Mutating a minibinder against stringent starvation protein B

The target was stringent starvation protein B from Luteibacter, possibly a single domain of it. Its site consisted of an exposed β-strand, whose backbone could pair with a binder strand, and neighboring helices bearing hydrophobic side chains.

Target sequence: MEQTQDPVNRLFAFVTEFAQAMLAKSGEFYPFGGSISASGEIAGASGATEDGSEHPSAQEVYRLLTAGLASTASGNDVAAVALVANVTIPAELEAVSDNGIRVHVEAPGFARMVYVPYEVLPGEEPSIRLHDPIAVEVDPEFFVSARS

Starting 75-residue minibinder: STYTYILSPDITAIVEFDGDNPIIRVEDDEDDGYEYIAYVRVEKDEDGNDIYYITLEKYKDGVLVMKYLIFIKRQ

Predicted structure:
Amino acid sequence: MEQTQDPVNRLFAFVTEFAQAMLAKSGEFYPFGGSISASGEIAGASGATEDGSEHPSAQEVYRLLTAGLASTASGNDVAAVALVANVTIPAELEAVSDNGIRVHVEAPGFARMVYVPYEVLPGEEPSIRLHDPIAVEVDPEFFVSARS
Amino acid sequence: STYTYILSPDITAIVEFDGDNPIIRVEDDEDDGYEYIAYVRVEKDEDGNDIYYITLEKYKDGVLVMKYLIFIKRQ
Repeated sequence: MEQTQDPVNRLFAFVTEFAQAMLAKSGEFYPFGGSISASGEIAGASGATEDGSEHPSAQEVYRLLTAGLASTASGNDVAAVALVANVTIPAELEAVSDNGIRVHVEAPGFARMVYVPYEVLPGEEPSIRLHDPIAVEVDPEFFVSARS
Repeated sequence: STYTYILSPDITAIVEFDGDNPIIRVEDDEDDGYEYIAYVRVEKDEDGNDIYYITLEKYKDGVLVMKYLIFIKRQ
């Protein structure tokens, strides 16, 4: 399987590996994102709000990332963006685990919500097992019009 | 006000505002040989809140090794 040649696949792998590492280290993660340039340069993305809360909600962080990545995607040198959350996978998808890394990934003409089911394996050093992803087509939110 | 961001499992960014000026500090558990440069731009959202777009560039010996995007909404 060739995952290193396609910018969407490279970005997807990057964000999934980061989420897996955070789950292994901390058992959780706040939403985060990433982008990949036309030349293949990956950047990680993080967000927060100054609303007086010591613990901003994941929903607020997700909304900020949505706006920030949309602004990033409007730039001329962006090939793809991804927005990631730790979710319960909808039961209708019949995933092997209820726990999922959800990746909203977009490139021009391509928009998917990808659920990567995961399991926390017990032990003194818990590890995270990932299962085959489940991709769902969605309306684009970041690359709303083609740029070429 | 002070904001903390996890950039990687071993790297944390702390952003502190002096008025409208963000001051960025990085705590990196691995190696003190890295240098960071920040680029900041600001836009307004539809409600008039300032949205800060910070690009943080990580260098080793003058060579760019990684980028991070930090988005901050103020008021």

All structures here were modelled, and every statement about binding is a prediction from those models, not a measurement.

At the start, the binder's sixth strand paired with target Gly44, Ser46, Ala48 and Glu50, while its first strand lay against the same stretch. Each round mutated the parent, meaning the best binder so far.

Round 1 introduced Glu43→His/Ile70→Val/Ile72→Glu. Glu43 had no lasting contact, Ile70 grazed target Ser46, and Ile72 grazed target Ala48 and Leu64. Computed binding went down. The variant could not be placed reliably, so contacts offered no explanation.

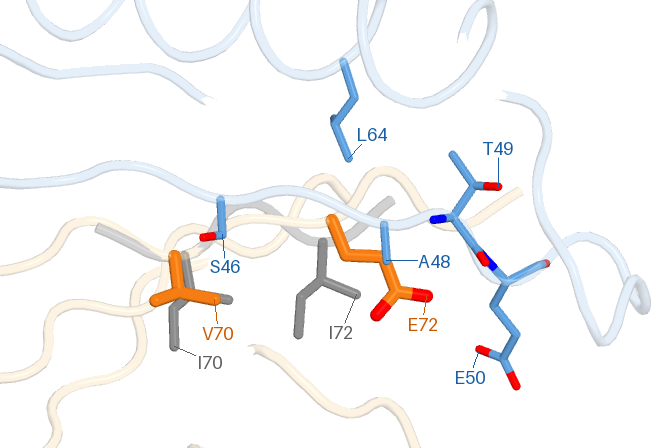
Ile72→Glu/Ile70→Val overlaid on the parent's pose near target Ser46, Ala48 and Leu64, with old side chains gray, new ones orange and target residues blue. In every panel, a dashed line is a polar contact in that particular model; a bond that most other predictions lack is treated as absent in the text.

Round 2 tried Pro9→Asp/Phe71→His/Arg74→Tyr. Pro9 touched target Phe18 and Lys25, Phe71 nestled among target Ala45, Leu64, Leu65, Gly68 and Leu69, and Arg74 formed a salt bridge with target Glu50. The predicted effect was strongly negative, and no dependable pose emerged. A polar histidine probably suited the leucine-rich patch poorly, though any of the mutations could have contributed.

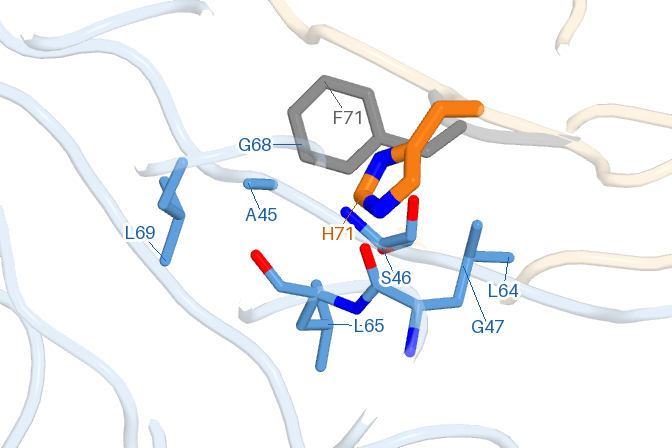
Phe71→His overlaid on the parent's pose near target Leu64, Leu65, Gly68 and Leu69.

In round 3, Leu69→Gly/Ile70→Ser/Gln75→Leu replaced a leucine resting on target Ala43 and Ala45, plus residues brushing target Ser46 and Glu50. Computed binding fell, leaving the pose uncertain. Glycine may have both removed packing and loosened the pairing strand.

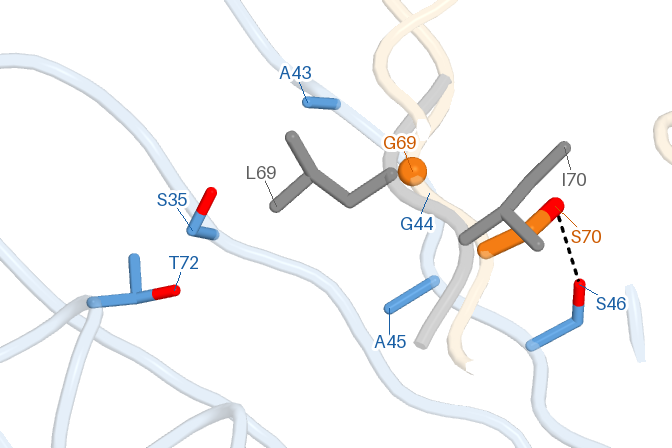
Leu69→Gly/Ile70→Ser beside target Ala43, Ala45 and Ser46.

Round 4 made Tyr5→Phe/Ser8→Thr/Ile37→Val. Tyr5 covered target Ser46, Gly47 and Ala48, Ser8 skimmed target Phe18, and Ile37 had no stable contact. Computed binding went up sharply, and this variant became the parent. Contacts at these positions were unchanged. Shedding a hydroxyl may have made residue 5 easier to bury, but that mutation was not tested alone.

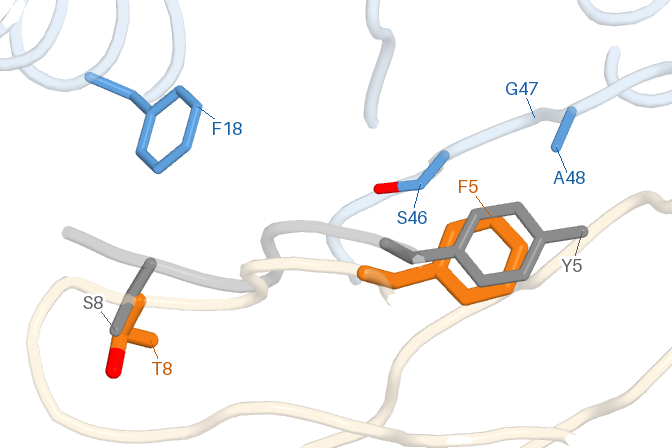
Tyr5→Phe/Ser8→Thr with target Phe18, Ser46, Gly47 and Ala48.

Round 5 combined Phe5→Ile/Arg41→Met/Phe71→Ser. Phe5 lay on the target strand, Arg41 hydrogen-bonded to target Ser71, and Phe71 met target Leu64, Leu65 and Gly68. The predicted effect was large and negative. No trustworthy pose remained, and as in round 2, a polar residue at 71 was a plausible cause.

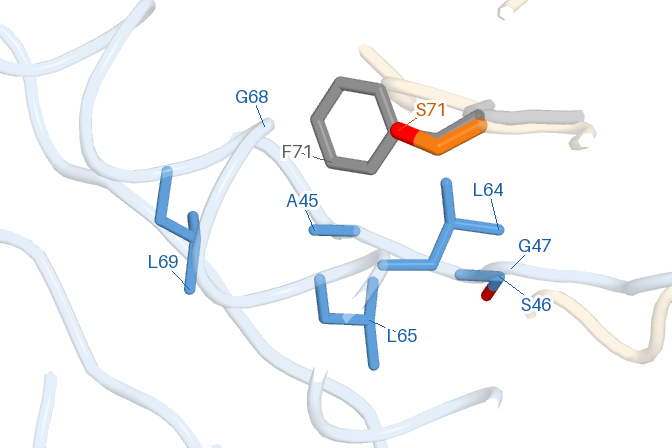
Phe71→Ser facing target Leu64, Leu65 and Gly68.

Met66→Tyr/Leu69→Tyr followed in round 6. Met66 had leaned on target Phe14, Ile42 and Ala43, and Leu69 on target Ala43 and Ala45. Computed binding dropped steeply. The binder shifted, taking Tyr66 to target Gly47 and Pro56 and Tyr69 to target Ala48, which suggested that at least one ring did not fit the original site.

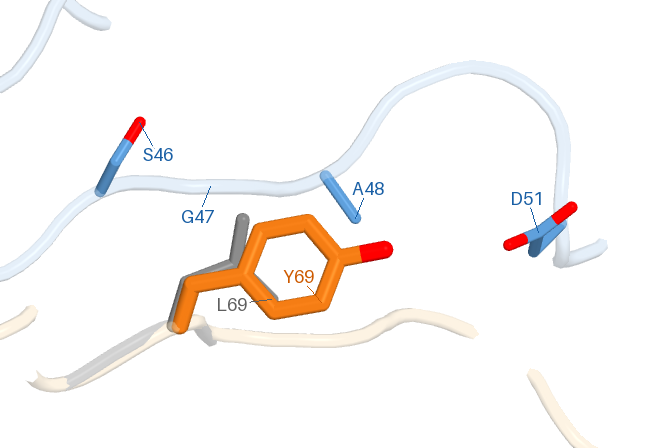
Leu69→Tyr near target Ser46, Gly47 and Ala48, with the parent overlaid on the new pose.

Round 7 tested Leu7→Phe/Lys67→Leu/Ile72→Val. Leu7 and Ile72 made only glancing contacts, while Lys67 touched target Ala43 and paired with target Gly44. The predicted effect was negative. Leu67 kept those interactions and Phe7 added packing along target Gly44 to Ser46, so the contacts did not explain the decline.

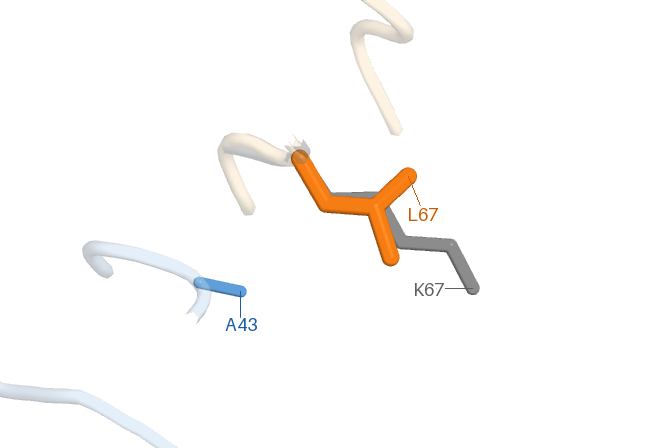
Lys67→Leu beside target Ala43.

Round 8 brought Met66→Phe/Ile70→Gln/Phe71→Leu, at positions respectively touching target Phe14, grazing target Ser46 and covering the target's leucine patch. Computed binding went down. The replacements kept their partners, but binder Arg41 lost its hydrogen bond and binder Lys67 its packing. Small changes in shape may have unsettled the fit elsewhere.

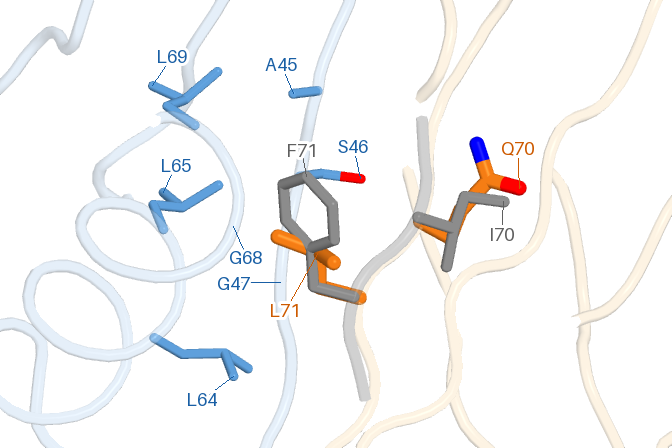
Phe71→Leu/Ile70→Gln with target Ser46, Leu64, Leu65 and Gly68.

In round 9, Pro22→Ile/Arg41→Lys changed a proline without persistent contact and the arginine bonded to target Ser71. Computed binding held about level, and the parent stayed. Neither new residue engaged the target, suggesting that this hydrogen bond was dispensable.

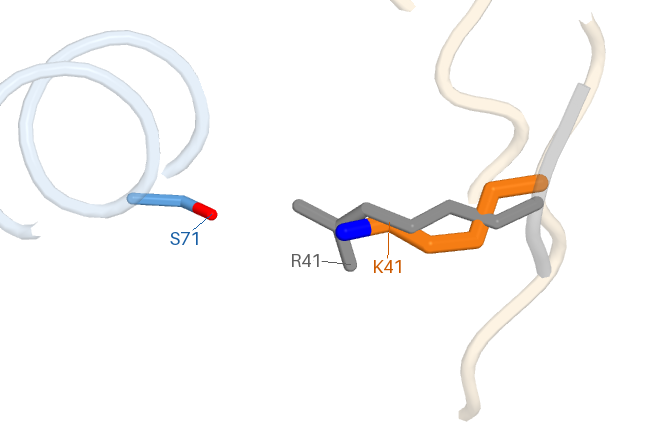
Arg41→Lys near target Ser71.

Round 10 paired Phe5→Leu/Tyr53→His. Phe5 spanned target Ser46 to Ala48, and Tyr53 just reached target Gly68 and Ser71. The predicted effect was positive, and both mutations were carried forward. Leu5 covered the same stretch, binder Ile6 gained a backbone hydrogen bond to target Ser46, and binder Pro9 met target Ala21. The smaller leucine perhaps let the first strand settle closer, although His53, still brushing target Ser71, may have contributed.

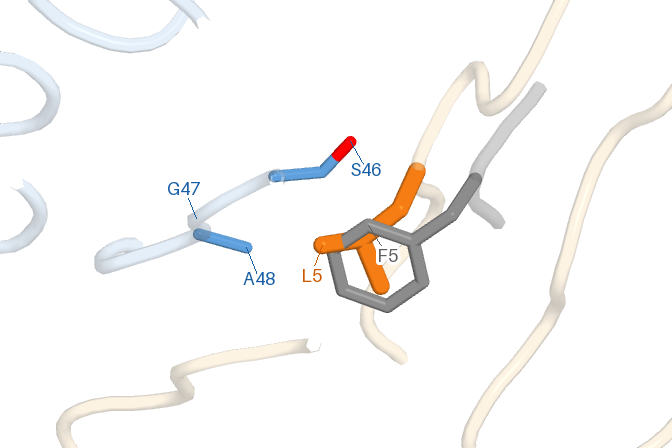
Phe5→Leu over target Ser46, Gly47 and Ala48.

Round 11 applied Leu5→Phe/Ile6→Ala/Ile72→Tyr. Leu5 lay on the target strand, Ile6 touched target Met22 and Ser46, and Ile72 skimmed target Ala48 and Leu64. Computed binding fell a long way. Tyr72 gained packing against target Ala48 and Glu50, but binder positions 6 and 41 lost their hydrogen bonds. Reversing the leucine mutation while trimming its neighbor may have weakened the first strand's fit.

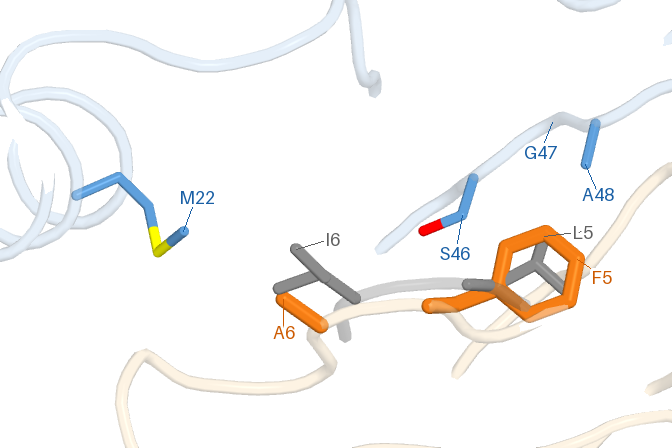
Leu5→Phe/Ile6→Ala with target Met22 and Ser46 to Ala48.

Round 12 used Leu5→His/Met66→Phe, replacing the leucine over target Gly47 and the methionine against target Phe14 and Ala43. A strongly negative predicted effect followed. Both positions retained their packing and His5 hydrogen-bonded to target Ser46, while binder Ile6 lost its bond there. Burying a polar ring may have been costly, but Phe66 had also accompanied the decline in round 8.

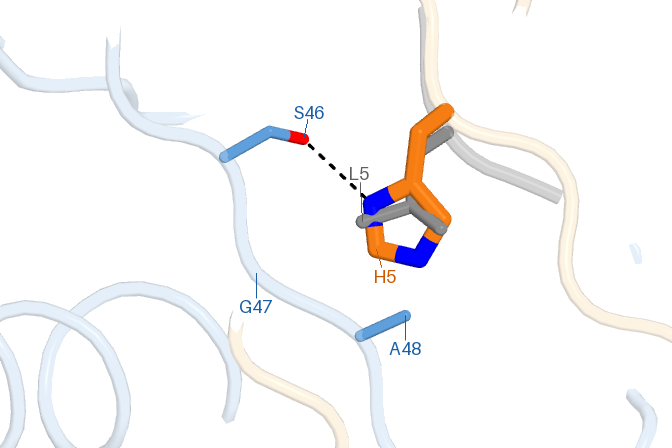
Leu5→His over target Ser46, Gly47 and Ala48.

Round 13 examined Leu5→Thr/Thr8→Tyr/Asp29→Glu. Leu5 covered the target strand, Thr8 rested on target Phe18, and Asp29 grazed target Lys25. The predicted effect was roughly neutral, so the parent remained. Thr5 hydrogen-bonded to target Ser46 and Gly47, and binder Thr2 and Thr4 paired with target Asp51 and Thr49. These gains apparently offset contacts lost by binder Ile6, Ile51 and Lys73.

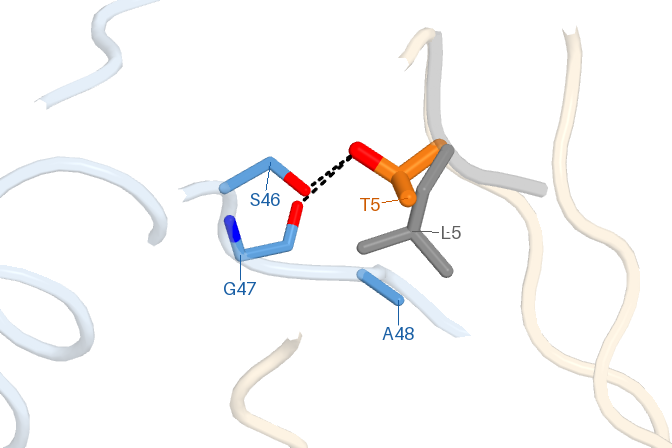
Leu5→Thr against target Ser46, Gly47 and Ala48.

Tyr3→Phe/Thr8→Ser/Pro9→Leu made up round 14. Tyr3 lay along target Ala48 to Asp51, Thr8 on target Phe18, and Pro9 against target Ala21, Met22 and Lys25. Computed binding went up, giving a new parent. Phe3 kept target Ala48 to Glu50, Ser8 only brushed target Phe18, and Leu9 kept target Ala21 and a backbone bond to target Lys25. Contacts thinned, so they did not account for the gain.

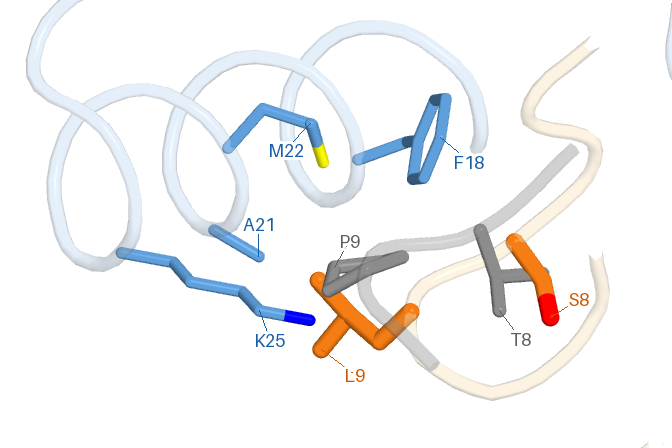
Pro9→Leu/Thr8→Ser near target Phe18, Ala21, Met22 and Lys25.

Round 15 introduced Leu5→Glu/Leu7→Phe/Ile51→Thr. Leu5 sat over target Ser46 to Ala48, Leu7 skimmed target Phe18 and Ser46, and Ile51 met target Leu64. The predicted effect was heavily negative. Binder Glu5 and Phe3 lost their packing, and Thr51 scarcely reached its partner. A charge at 5 probably resisted burial and displaced that end of the strand.

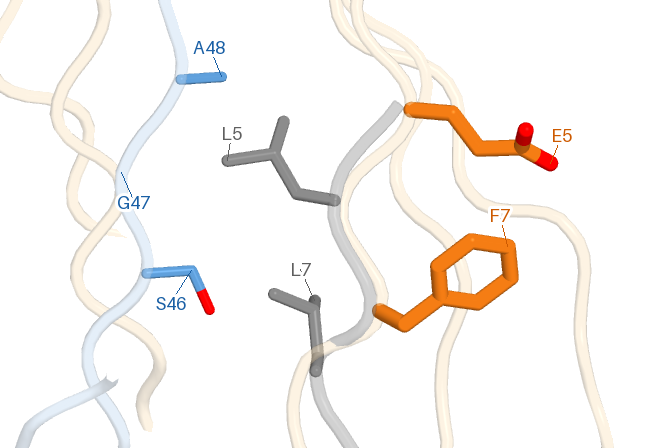
Leu5→Glu/Leu7→Phe beside target Ser46, Gly47 and Ala48.

Round 16 tried His53→Tyr/Lys67→Pro/Gln75→Asn. His53 and Gln75 lightly touched target Ser71 and Glu50, respectively, and Lys67 engaged target Ala43 and Gly44. Computed binding hardly moved, and the parent was kept. Tyr53 pressed on target Ser71, Pro67 spread across target Glu41 to Ala43, and Asn75 made a backbone bond to target Glu50, all without evident benefit.

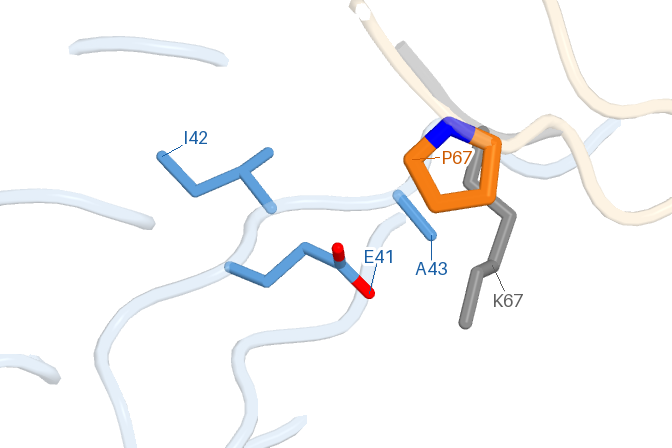
Lys67→Pro with target Glu41, Ile42 and Ala43.

Round 17 made just His53→Tyr/Lys67→Pro, again beside target Ser71 and Ala43. The predicted effect was once more about neutral. The same packing appeared and the backbone bond to target Gly44 survived, presumably because it used the carbonyl oxygen, which proline retains.

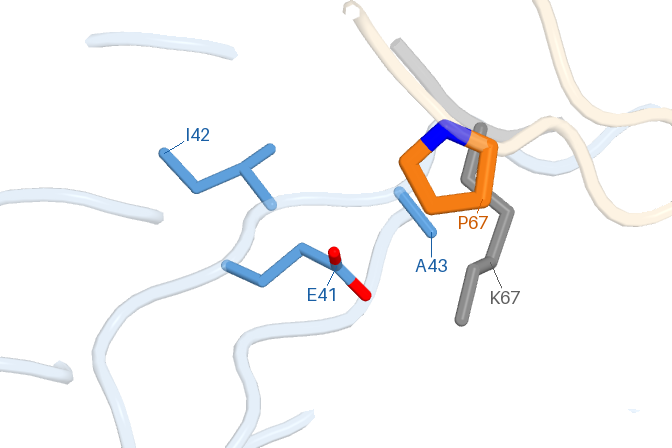
Lys67→Pro alongside target Glu41 to Ala43.

Round 18 tested Leu69→Gly/Lys73→Tyr. Both original residues paired with the target strand, Leu69 also touching target Ala43 and Ala45, and Lys73 target Thr49 and Leu64. Computed binding went down sharply. The binder took a different pose, with Tyr73 at target Phe14 and Ile42 and Gly69 paired only with target Ser46. One or both original side chains likely helped keep the strands aligned.

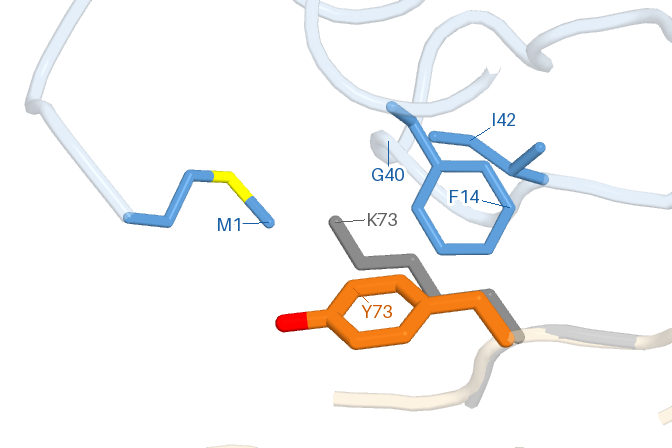
Lys73→Tyr near target Phe14 and Ile42, with the parent overlaid on the new pose.

The best design overall came from round 14, with computed binding far above the start. It carried Tyr3→Phe/Tyr5→Leu/Pro9→Leu/Ile37→Val/Tyr53→His, position 8 having returned to serine.

Final sequence: STFTLILSLDITAIVEFDGDNPIIRVEDDEDDGYEYVAYVRVEKDEDGNDIYHITLEKYKDGVLVMKYLIFIKRQ

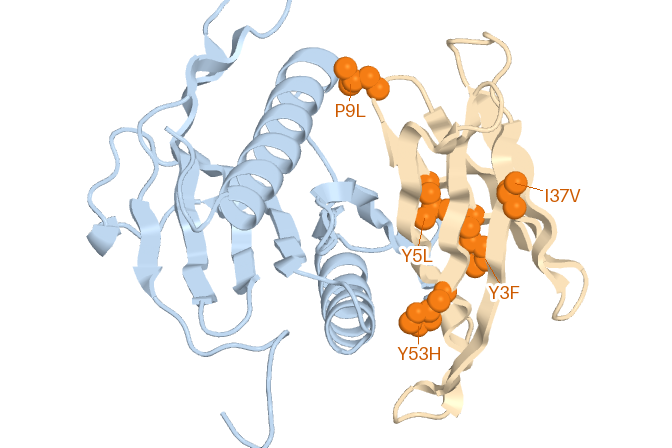
The final complex, with the target pale blue, the binder pale orange and side chains differing from the start as orange spheres.

The predictions favored a binder whose positions 67, 69, 71 and 73 paired backbone to backbone with target Gly44 through Glu50. Around that pairing, they favored keeping hydrophobic side chains of matching shape: flexible Met66 against target Phe14, Leu69 over target Ala43 and Ala45, and aromatic Phe71 against target Leu64 and Leu65, supported by binder Ile51. Binder Lys73 and Arg74 held the end near target Glu50. On the binder's first strand, the preferred combination was Phe3, Leu5, Ile6 and the following loop's Leu9, although a small hydrogen-bonding threonine at 5 was tolerated, as were lysine at 41 and proline at 67.

Variants with histidine or glutamate at 5, glycine or tyrosine at 69, an aromatic ring at 66, or a smaller or polar residue at 71 were disfavored. These mutations always came with others, so the blame assigned to each remained an inference. Added contacts alone did not reliably raise predicted binding, whereas every variant that lost the parent's pose fared worse.